# Nanobody changes against a Mytilus UspA domain-containing protein

Target, a UspA domain-containing protein from Mytilus: MAGTGKLVLISVDGSKHADYALEFYAKQIKAPGDKLTLLHIPQLYSMKDASPGIMQDLMQKMKAGADEMKARYVAKMAELGLQGDVQIGFGDPGEQICAFAAKTHAAIIIMGTRGLGAIRRTIMGSVSDYVLHHSHVPVLICHN

Starting nanobody, numbered sequentially like the target: EVQLVESGGGLVQAGGSLRLSCVASGIDLDGRFLAWYRQPPGNERDWVATIVAGRLYYADSVKGRFTVSRDNAKNTLYLQMNSLEPEDTATYYCWDFQTDIWGQGTLVTVSS

A model of the two together, with the target as the first chain:
């Protein structure tokens, strides 16, 4: 399939489940010509509730956290022999993942079953559940 | 190459208005985490306003006087500044969270 690459979107958040999804893509899904984007969406709860007077400190902390996450996944992609970019999105994670996939015409969304804050008694986290039910593109949920 | 270029600064009397523009190239501003900062002479850079995820946030000192807006067709972020005071004198910068790119700034001087 010369000249036809697909855009692959992988949702990442620093969790072992996100790492597993990325590793699974690298080993089992990756095809020549793929365009890979890793999407991380920082939590905005503290920003939503913050007074204007502390907003500057929160923005600096959010920037440092986002930079660390980007560096982590750039390093992880290099370990796995992957080339791609890491994008930071903002808003409700499930909604933003679906919107980003639609806007960029992603061929597939790949994600883990749970994120960093998932309750261990559940099989599926709220973000992956939302994406599975609202996405207009194929979704691969990587269960480990 | 990503660039942000501010314009619209100048000298204005207290009570006056200015609209600052920040034109982006190399990135699409739609949906991005964007902010305005200002640096008064001899002082540190201070946060002014933010647009992110469909929400607008303003520093207390400018709330009610300044308005952020974005024109996606022109790839431009705006800061409408009304009821200007001498304390608003500063170099104004736009900033993109994702790239950590700053514009070069535009000087606003408010005379009494």
């Amino acid at each position: 399939m010369a000249g036809t690459g697909k855009l692959v979107l992988i949702s990442v958040d620093g969790s072992k489940h996100a790492d597993y999804a990325l590793e699974f893509y690298a080993k089992q899904i990756k095809a020549p010509g793929d365009k890979l984007t890793l999407l991380h969406i920082p939590q905005l709860y503290s920003m939503k509730d913050a007074s204007p007077g502390i907003m500057q400190d929160l923005m600096q902390k959010m920037k440092a956290g986002a930079d660390e996450m980007k560096a982590r996944y750039v390093a992880k992609m290099a370990e796995l022999g992957l080339q791609g970019d890491v994008q930071i999105g903002f808003g409700d994670p499930g909604e933003q993942i679906c919107a980003f996939a639609a806007k960029t015409h992603a061929a597939i969304i790949i994600m883990g079953t749970r994120g960093l804050g998932a309750i261990r008694r559940t099989i599926m986290g709220s973000v992956s559940d939302y994406v599975l039910h609202h996405s207009h593109v194929p979704v691969l949920i990587c269960h480990n | 190459e990503v660039q942000l270029v501010e314009s619209g600064g100048g000298l204005v009397q207290a009570g006056g208005s200015l609209r600052l523009s920040c034109v982006a190239s190399g990135i699409d501003l739609d949906g991005r985490f964007l902010a305005w900062y200002r640096q008064p002479p001899g002082n540190e850079r201070d946060w002014v306003a933010t647009i992110v995820a469909g929400r607008l946030y303003y520093a207390d000192s400018v709330k009610g006087r300044f308005t952020v807006s974005r024109d996606n067709a022109k790839n431009t972020l705006y800061l409408q500044m009304n009821s200007l005071e001498p304390e608003d004198t500063a170099t104004y910068y736009c900033w993109d969270f994702q790239t950590d790119i700053w514009g070069q700034g535009t000087l606003v001087t408010v005379s009494s």

All structures and effects on binding are computed predictions, untested by experiment.

## Methionine in place of Phe33, leucine in place of Thr50

These binder changes were expected to enhance affinity, and the candidate became the reference. In CDR1, Met33 kept phenylalanine's contacts with target Met59, Met62 and Phe90 but lost Met47. In CDR2, threonine had only grazed target Met59, whereas leucine lay against both it and Met47. The pair may have suited this hydrophobic patch better, though neither change was isolated.

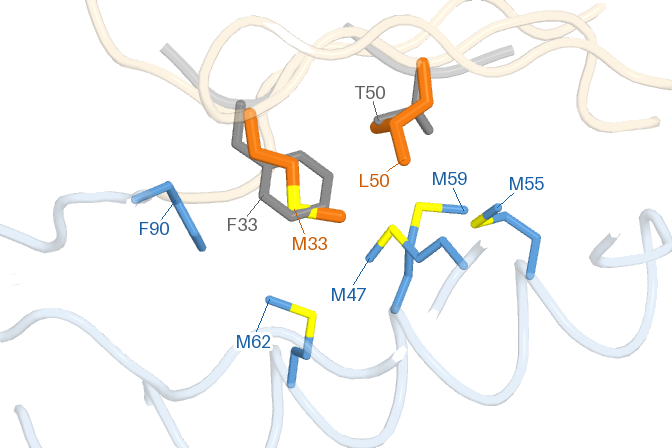
Methionine at 33 and leucine at 50 are shown near Met47, Met59, Met62 and Phe90, with old side chains gray, new ones orange and target residues blue. Dashes in these pictures mark polar contacts in a single prediction; the discussion ignores those that don't recur across predictions.

## Proline in place of Leu50

A large reduction in affinity was expected. Binder Leu50 had touched target Met47 and Met59, but the proline candidate could not be placed reliably. Proline restricts the backbone and lacks an amide hydrogen, so it may have distorted the strand.

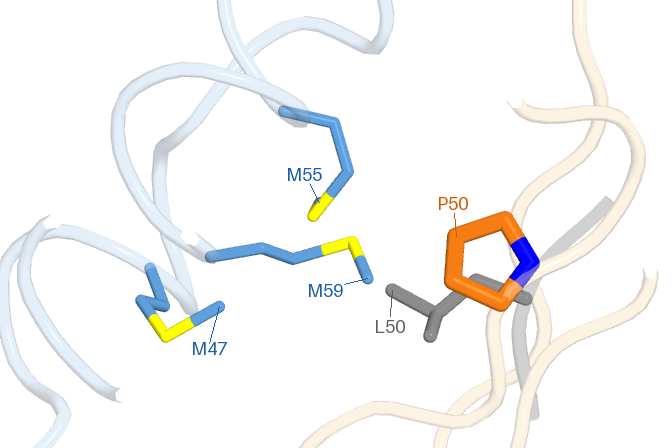
Proline replaces Leu50 near target Met47, Met55 and Met59.

## Arginine in place of Asp100

This CDR3 change was expected to reduce affinity sharply. Binder Asp100 had rested against target Lys63, and arginine yielded no dependable complex. Bringing a positive charge beside that lysine was a plausible cause.

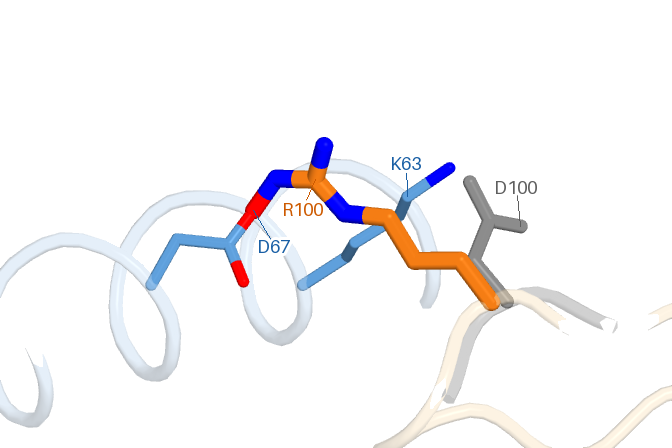
Arginine replaces Asp100 near target Lys63 and Asp67.

## Alanine in place of Gly31

Alanine was expected to enhance affinity and joined the reference. This CDR1 position went from brushing target Phe90 to forming a backbone-to-backbone hydrogen bond with it, perhaps because alanine steadied the loop. Binder Met33 also reached target Met47, while binder Leu50 shifted from Met47 to Met55.

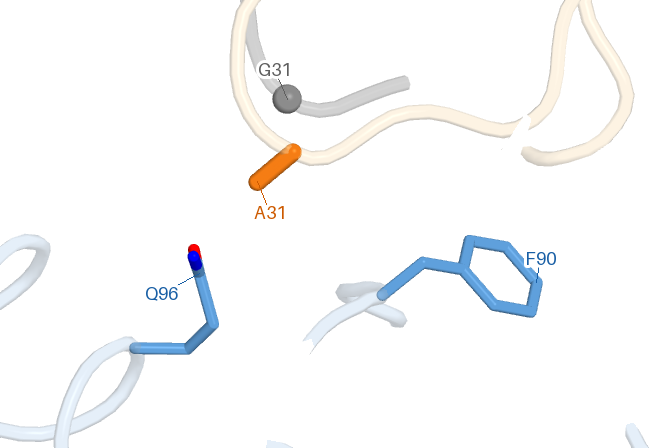
Alanine replaces Gly31 near target Phe90 and Gln96.

## Threonine in place of Leu50, leucine in place of Phe97

With affinity expected to rise, both changes were carried into the reference. Binder Thr50 kept target Met59 but gave up Met55. In CDR3, Leu97 retained phenylalanine's contacts with target Lys63 and Phe90, losing Met62 and Ala66. Binder Trp47 and Val52 gained target Gln56 and Met47, respectively, so the smaller side chains may together have let their neighbors settle closer.

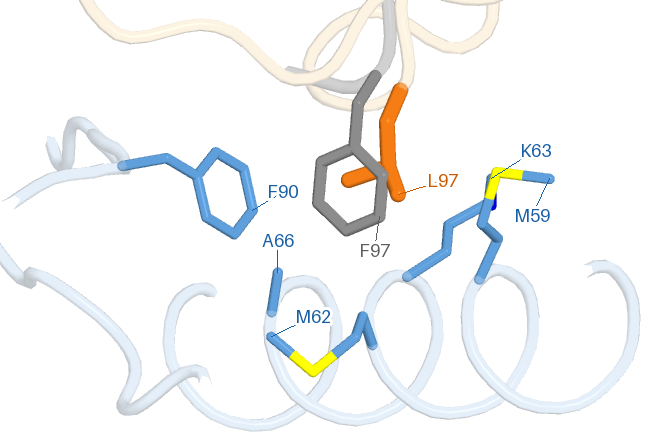
Leucine replaces Phe97 near target Met59, Met62, Lys63, Ala66 and Phe90.

## Tryptophan in place of Ala53, isoleucine in place of Arg55

This CDR2 pair was expected to reduce affinity greatly. Binder Ala53 had skimmed target Leu44 and Gly91, and Arg55 had skimmed target Leu44, Met47 and Lys48. The candidate's placement was uncertain. Tryptophan may have crowded the site, but its effect could not be separated from isoleucine's.

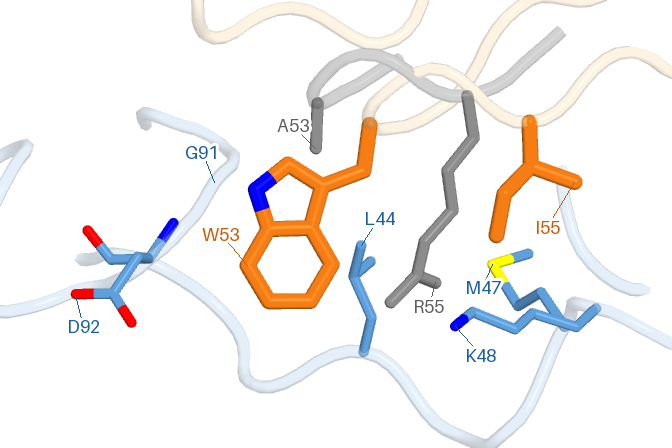
Tryptophan at 53 and isoleucine at 55 are shown near target Leu44, Met47, Lys48 and Gly91.

## Leucine in place of Thr50, glycine in place of Ala53

Expected affinity fell steeply. Binder Leu50 added target Met47 to threonine's Met59 contact, but binder Met33 and Val52 lost Met47. Gly53, like alanine, made only glancing contact. Leucine had been part of an earlier improvement, so its fit may have depended on its neighbors, or glycine may have loosened CDR2.

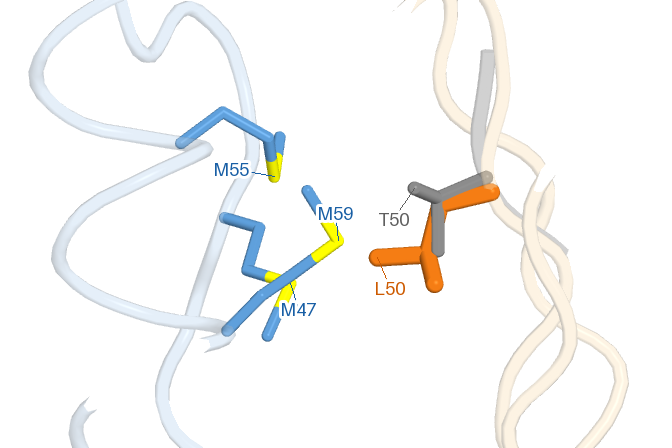
Leucine replaces Thr50 near target Met47, Met55 and Met59.

## Glutamine in place of Met33, leucine in place of Ala53

The candidate was expected to lose much of its affinity and had no reliable binding arrangement. Binder Met33 had nestled among target Met47, Met59, Met62 and Phe90, an unlikely home for a polar amide. Leucine also added bulk where alanine had skimmed target Leu44 and Gly91. Either could have been responsible.

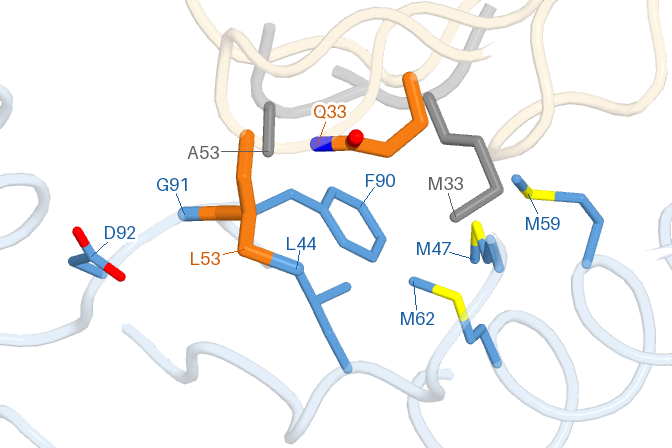
Glutamine at 33 and leucine at 53 are shown near target Leu44, Met47, Met59, Met62, Phe90 and Gly91.

## Isoleucine in place of Leu97

This change was expected to reduce affinity substantially. Isoleucine kept leucine's contacts with target Lys63 and Phe90 and added Met59 and Met62, but binder Tyr57 lost its hydrogen bond to the target's Met47 backbone. Branching closer to the backbone may have altered how the binder sat.

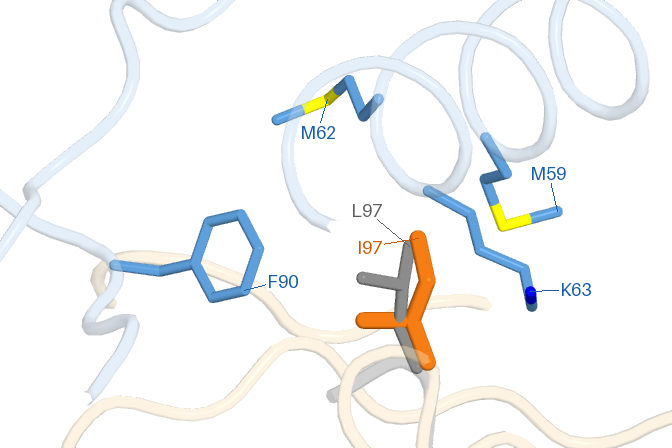
Isoleucine replaces Leu97 near target Met59, Met62, Lys63 and Phe90.

## Threonine in place of Arg32, glutamine in place of Arg55

A marked drop in affinity was expected. In CDR1, Thr32 grazed target Phe90 as arginine had, while Gln55 lost arginine's light contacts around target Met47. Binder Val52 and Tyr57 lost their contact and hydrogen bond, respectively, with Met47, and binder Gln98 left target Phe90. The arginines may have supported the interface indirectly.

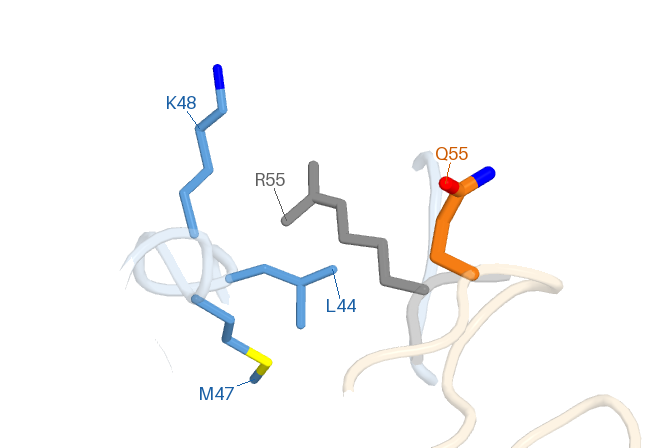
Glutamine replaces Arg55 near target Leu44, Met47 and Lys48.

## Glutamate in place of Asp28, alanine in place of Asp100

Together these were expected to reduce affinity severely, and no trustworthy complex emerged. In the reference, Asp28 in CDR1 formed a salt bridge with target Lys103, and Asp100 formed one with target Lys63. Glutamate kept the charge at a longer reach while alanine removed it, so either pairing could have suffered.

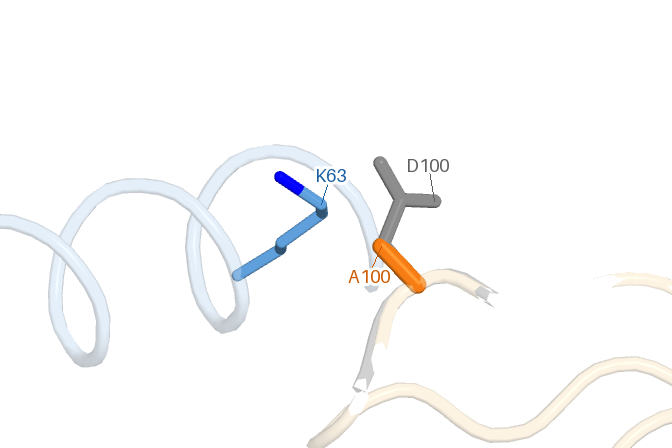
Alanine in place of Asp100 is shown near target Lys63, with the candidate laid onto the reference's pose.

## Serine in place of Tyr58, lysine in place of Gln98

Affinity was expected to be far lower, and the binder's position was unresolved. Tyr58 in CDR2 had only brushed target Pro52. Gln98 in CDR3 had touched target Ile88 and Phe90 and hydrogen-bonded to the Ile88 backbone. Lysine may have disrupted that fit, though losing the tyrosine could also have mattered.

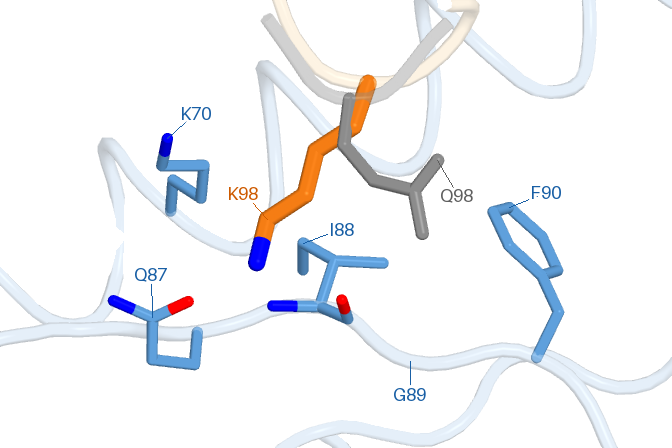
Lysine in place of Gln98 is shown near target Lys70, Ile88 and Phe90, with the candidate laid onto the reference's pose.

## Valine in place of Leu97

Valine was expected to reduce affinity considerably. It kept target Lys63 but no longer reached Phe90, and binder Met33 lost target Met47. Valine is shorter than leucine and shares isoleucine's early branch, which suggested that both reach and shape mattered here.

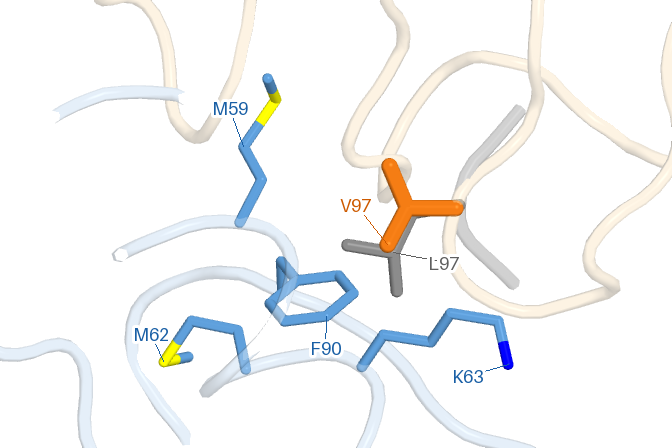
Valine replaces Leu97 near target Met59, Met62, Lys63 and Phe90.

## Leucine in place of Met33

Affinity was expected to stay about the same, and the reference kept methionine. Leucine preserved contact with target Met59, Met62 and Phe90 but lost Met47, as did binder Val52, and Tyr57's hydrogen bond disappeared. Binder Thr50 gained target Met55. The patch apparently tolerated another aliphatic residue, and losing that bond was not always costly.

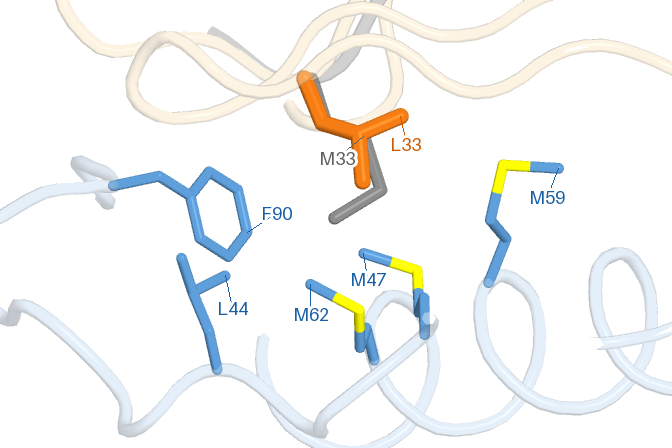
Leucine replaces Met33 near target Met47, Met59, Met62 and Phe90.

## Isoleucine in place of Arg55, phenylalanine in place of Leu97

This combination was expected to reduce affinity strongly. Binder Ile55 lacked even arginine's faint target contacts. Phe97 regained target Met62 and Ala66, but binder Asp100 lost its salt bridge with target Lys63. The ring may have disturbed that pairing, although removing Arg55 had also accompanied earlier declines.

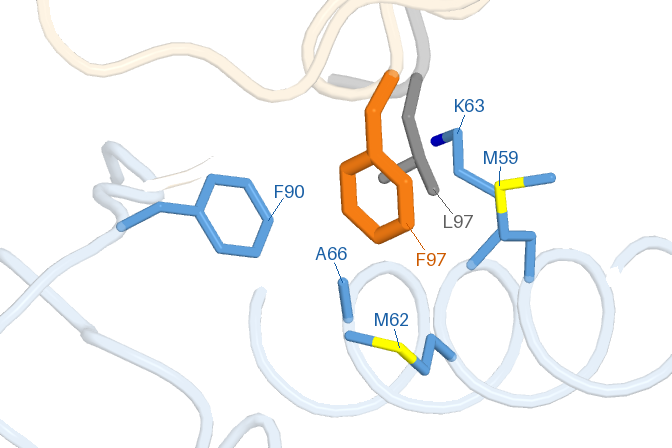
Phenylalanine replaces Leu97 near target Met62, Lys63, Ala66 and Phe90.

## Phenylalanine in place of Leu97, glutamate in place of Gln98

Much weaker affinity was expected. Binder Phe97 again added target Met62 and Ala66. Glu98 kept a hydrogen bond to target Ile88 and formed a salt bridge with Lys70, and both new residues hydrogen-bonded through their backbones to Lys63. However, the binder lost the hydrogen bonds of Ala31 and Tyr57 and the salt bridge of Asp100. The local gains seemingly came at the wider interface's expense.

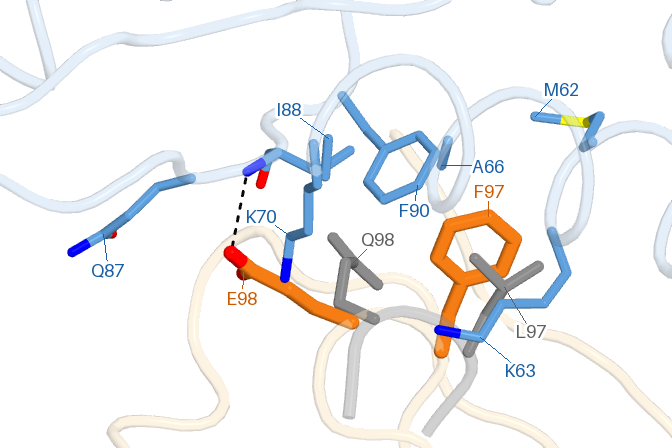
Phenylalanine at 97 and glutamate at 98 are shown near target Met62, Lys63, Ala66, Lys70, Ile88 and Phe90.

## Methionine in place of Thr50, isoleucine in place of Gln98

These changes were expected to reduce affinity. Binder Met50 reached beyond target Met59 to Met47 and Met55, while binder Met33 lost Met47 and Met59. Ile98 kept glutamine's contacts with target Ile88 and Phe90 but lost the hydrogen bond. Competition for the methionine patch or the missing bond could have explained the decline.

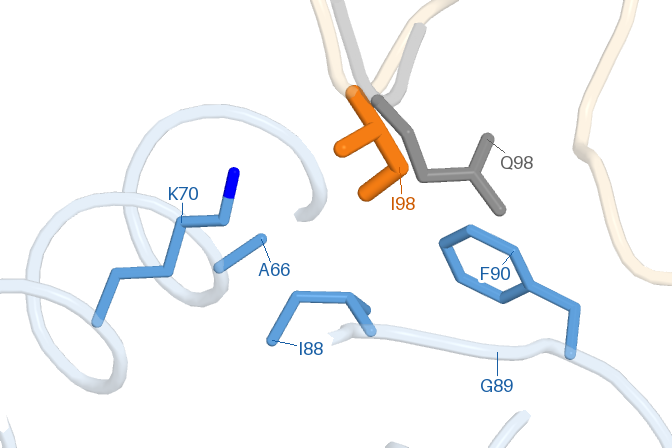
Isoleucine replaces Gln98 near target Lys70, Ile88 and Phe90.

## The final design and the target's preferences

The best design carried alanine in place of Gly31, methionine in place of Phe33 and leucine in place of Phe97, with position 50 back to threonine. Its modeled interface was confident, and its expected affinity was far above the starting nanobody's.

Final nanobody: EVQLVESGGGLVQAGGSLRLSCVASGIDLDARMLAWYRQPPGNERDWVATIVAGRLYYADSVKGRFTVSRDNAKNTLYLQMNSLEPEDTATYYCWDLQTDIWGQGTLVTVSS

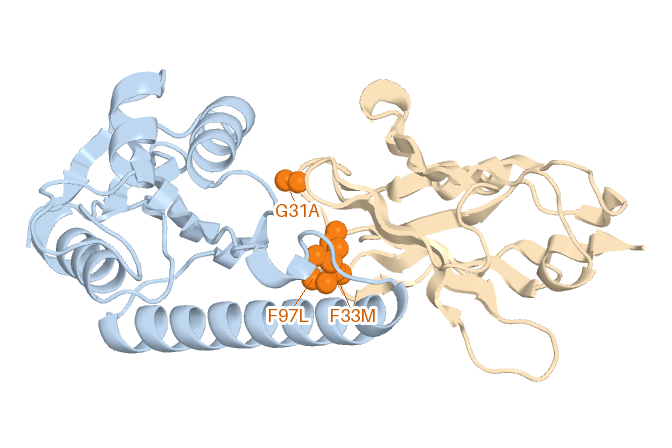
The final complex is shown with the target pale blue, the binder pale orange and side chains differing from the start as orange spheres.

The predictions favored a hydrophobic core against target Met47, Met55, Met59, Met62 and Phe90: methionine or leucine at binder position 33, leucine at 97 and, in that setting, a small threonine at 50. Binder Trp47, Val52 and Tyr57 completed this surface but were never varied. Around it, the models favored Ala31 and Gln98 hydrogen-bonding to the backbones of target Phe90 and Ile88, with Asp28 and Asp100 facing target Lys103 and Lys63.

The clearest choices to avoid were proline at binder position 50, arginine at 100, and isoleucine or valine at 97. Replacing Ala53, Arg55 or Gln98, or putting glutamine at 33, also fared poorly, though only ever in combinations. Extra contacts at one position often accompanied losses elsewhere, and the predictions favored side chains that left their neighbors' interactions intact.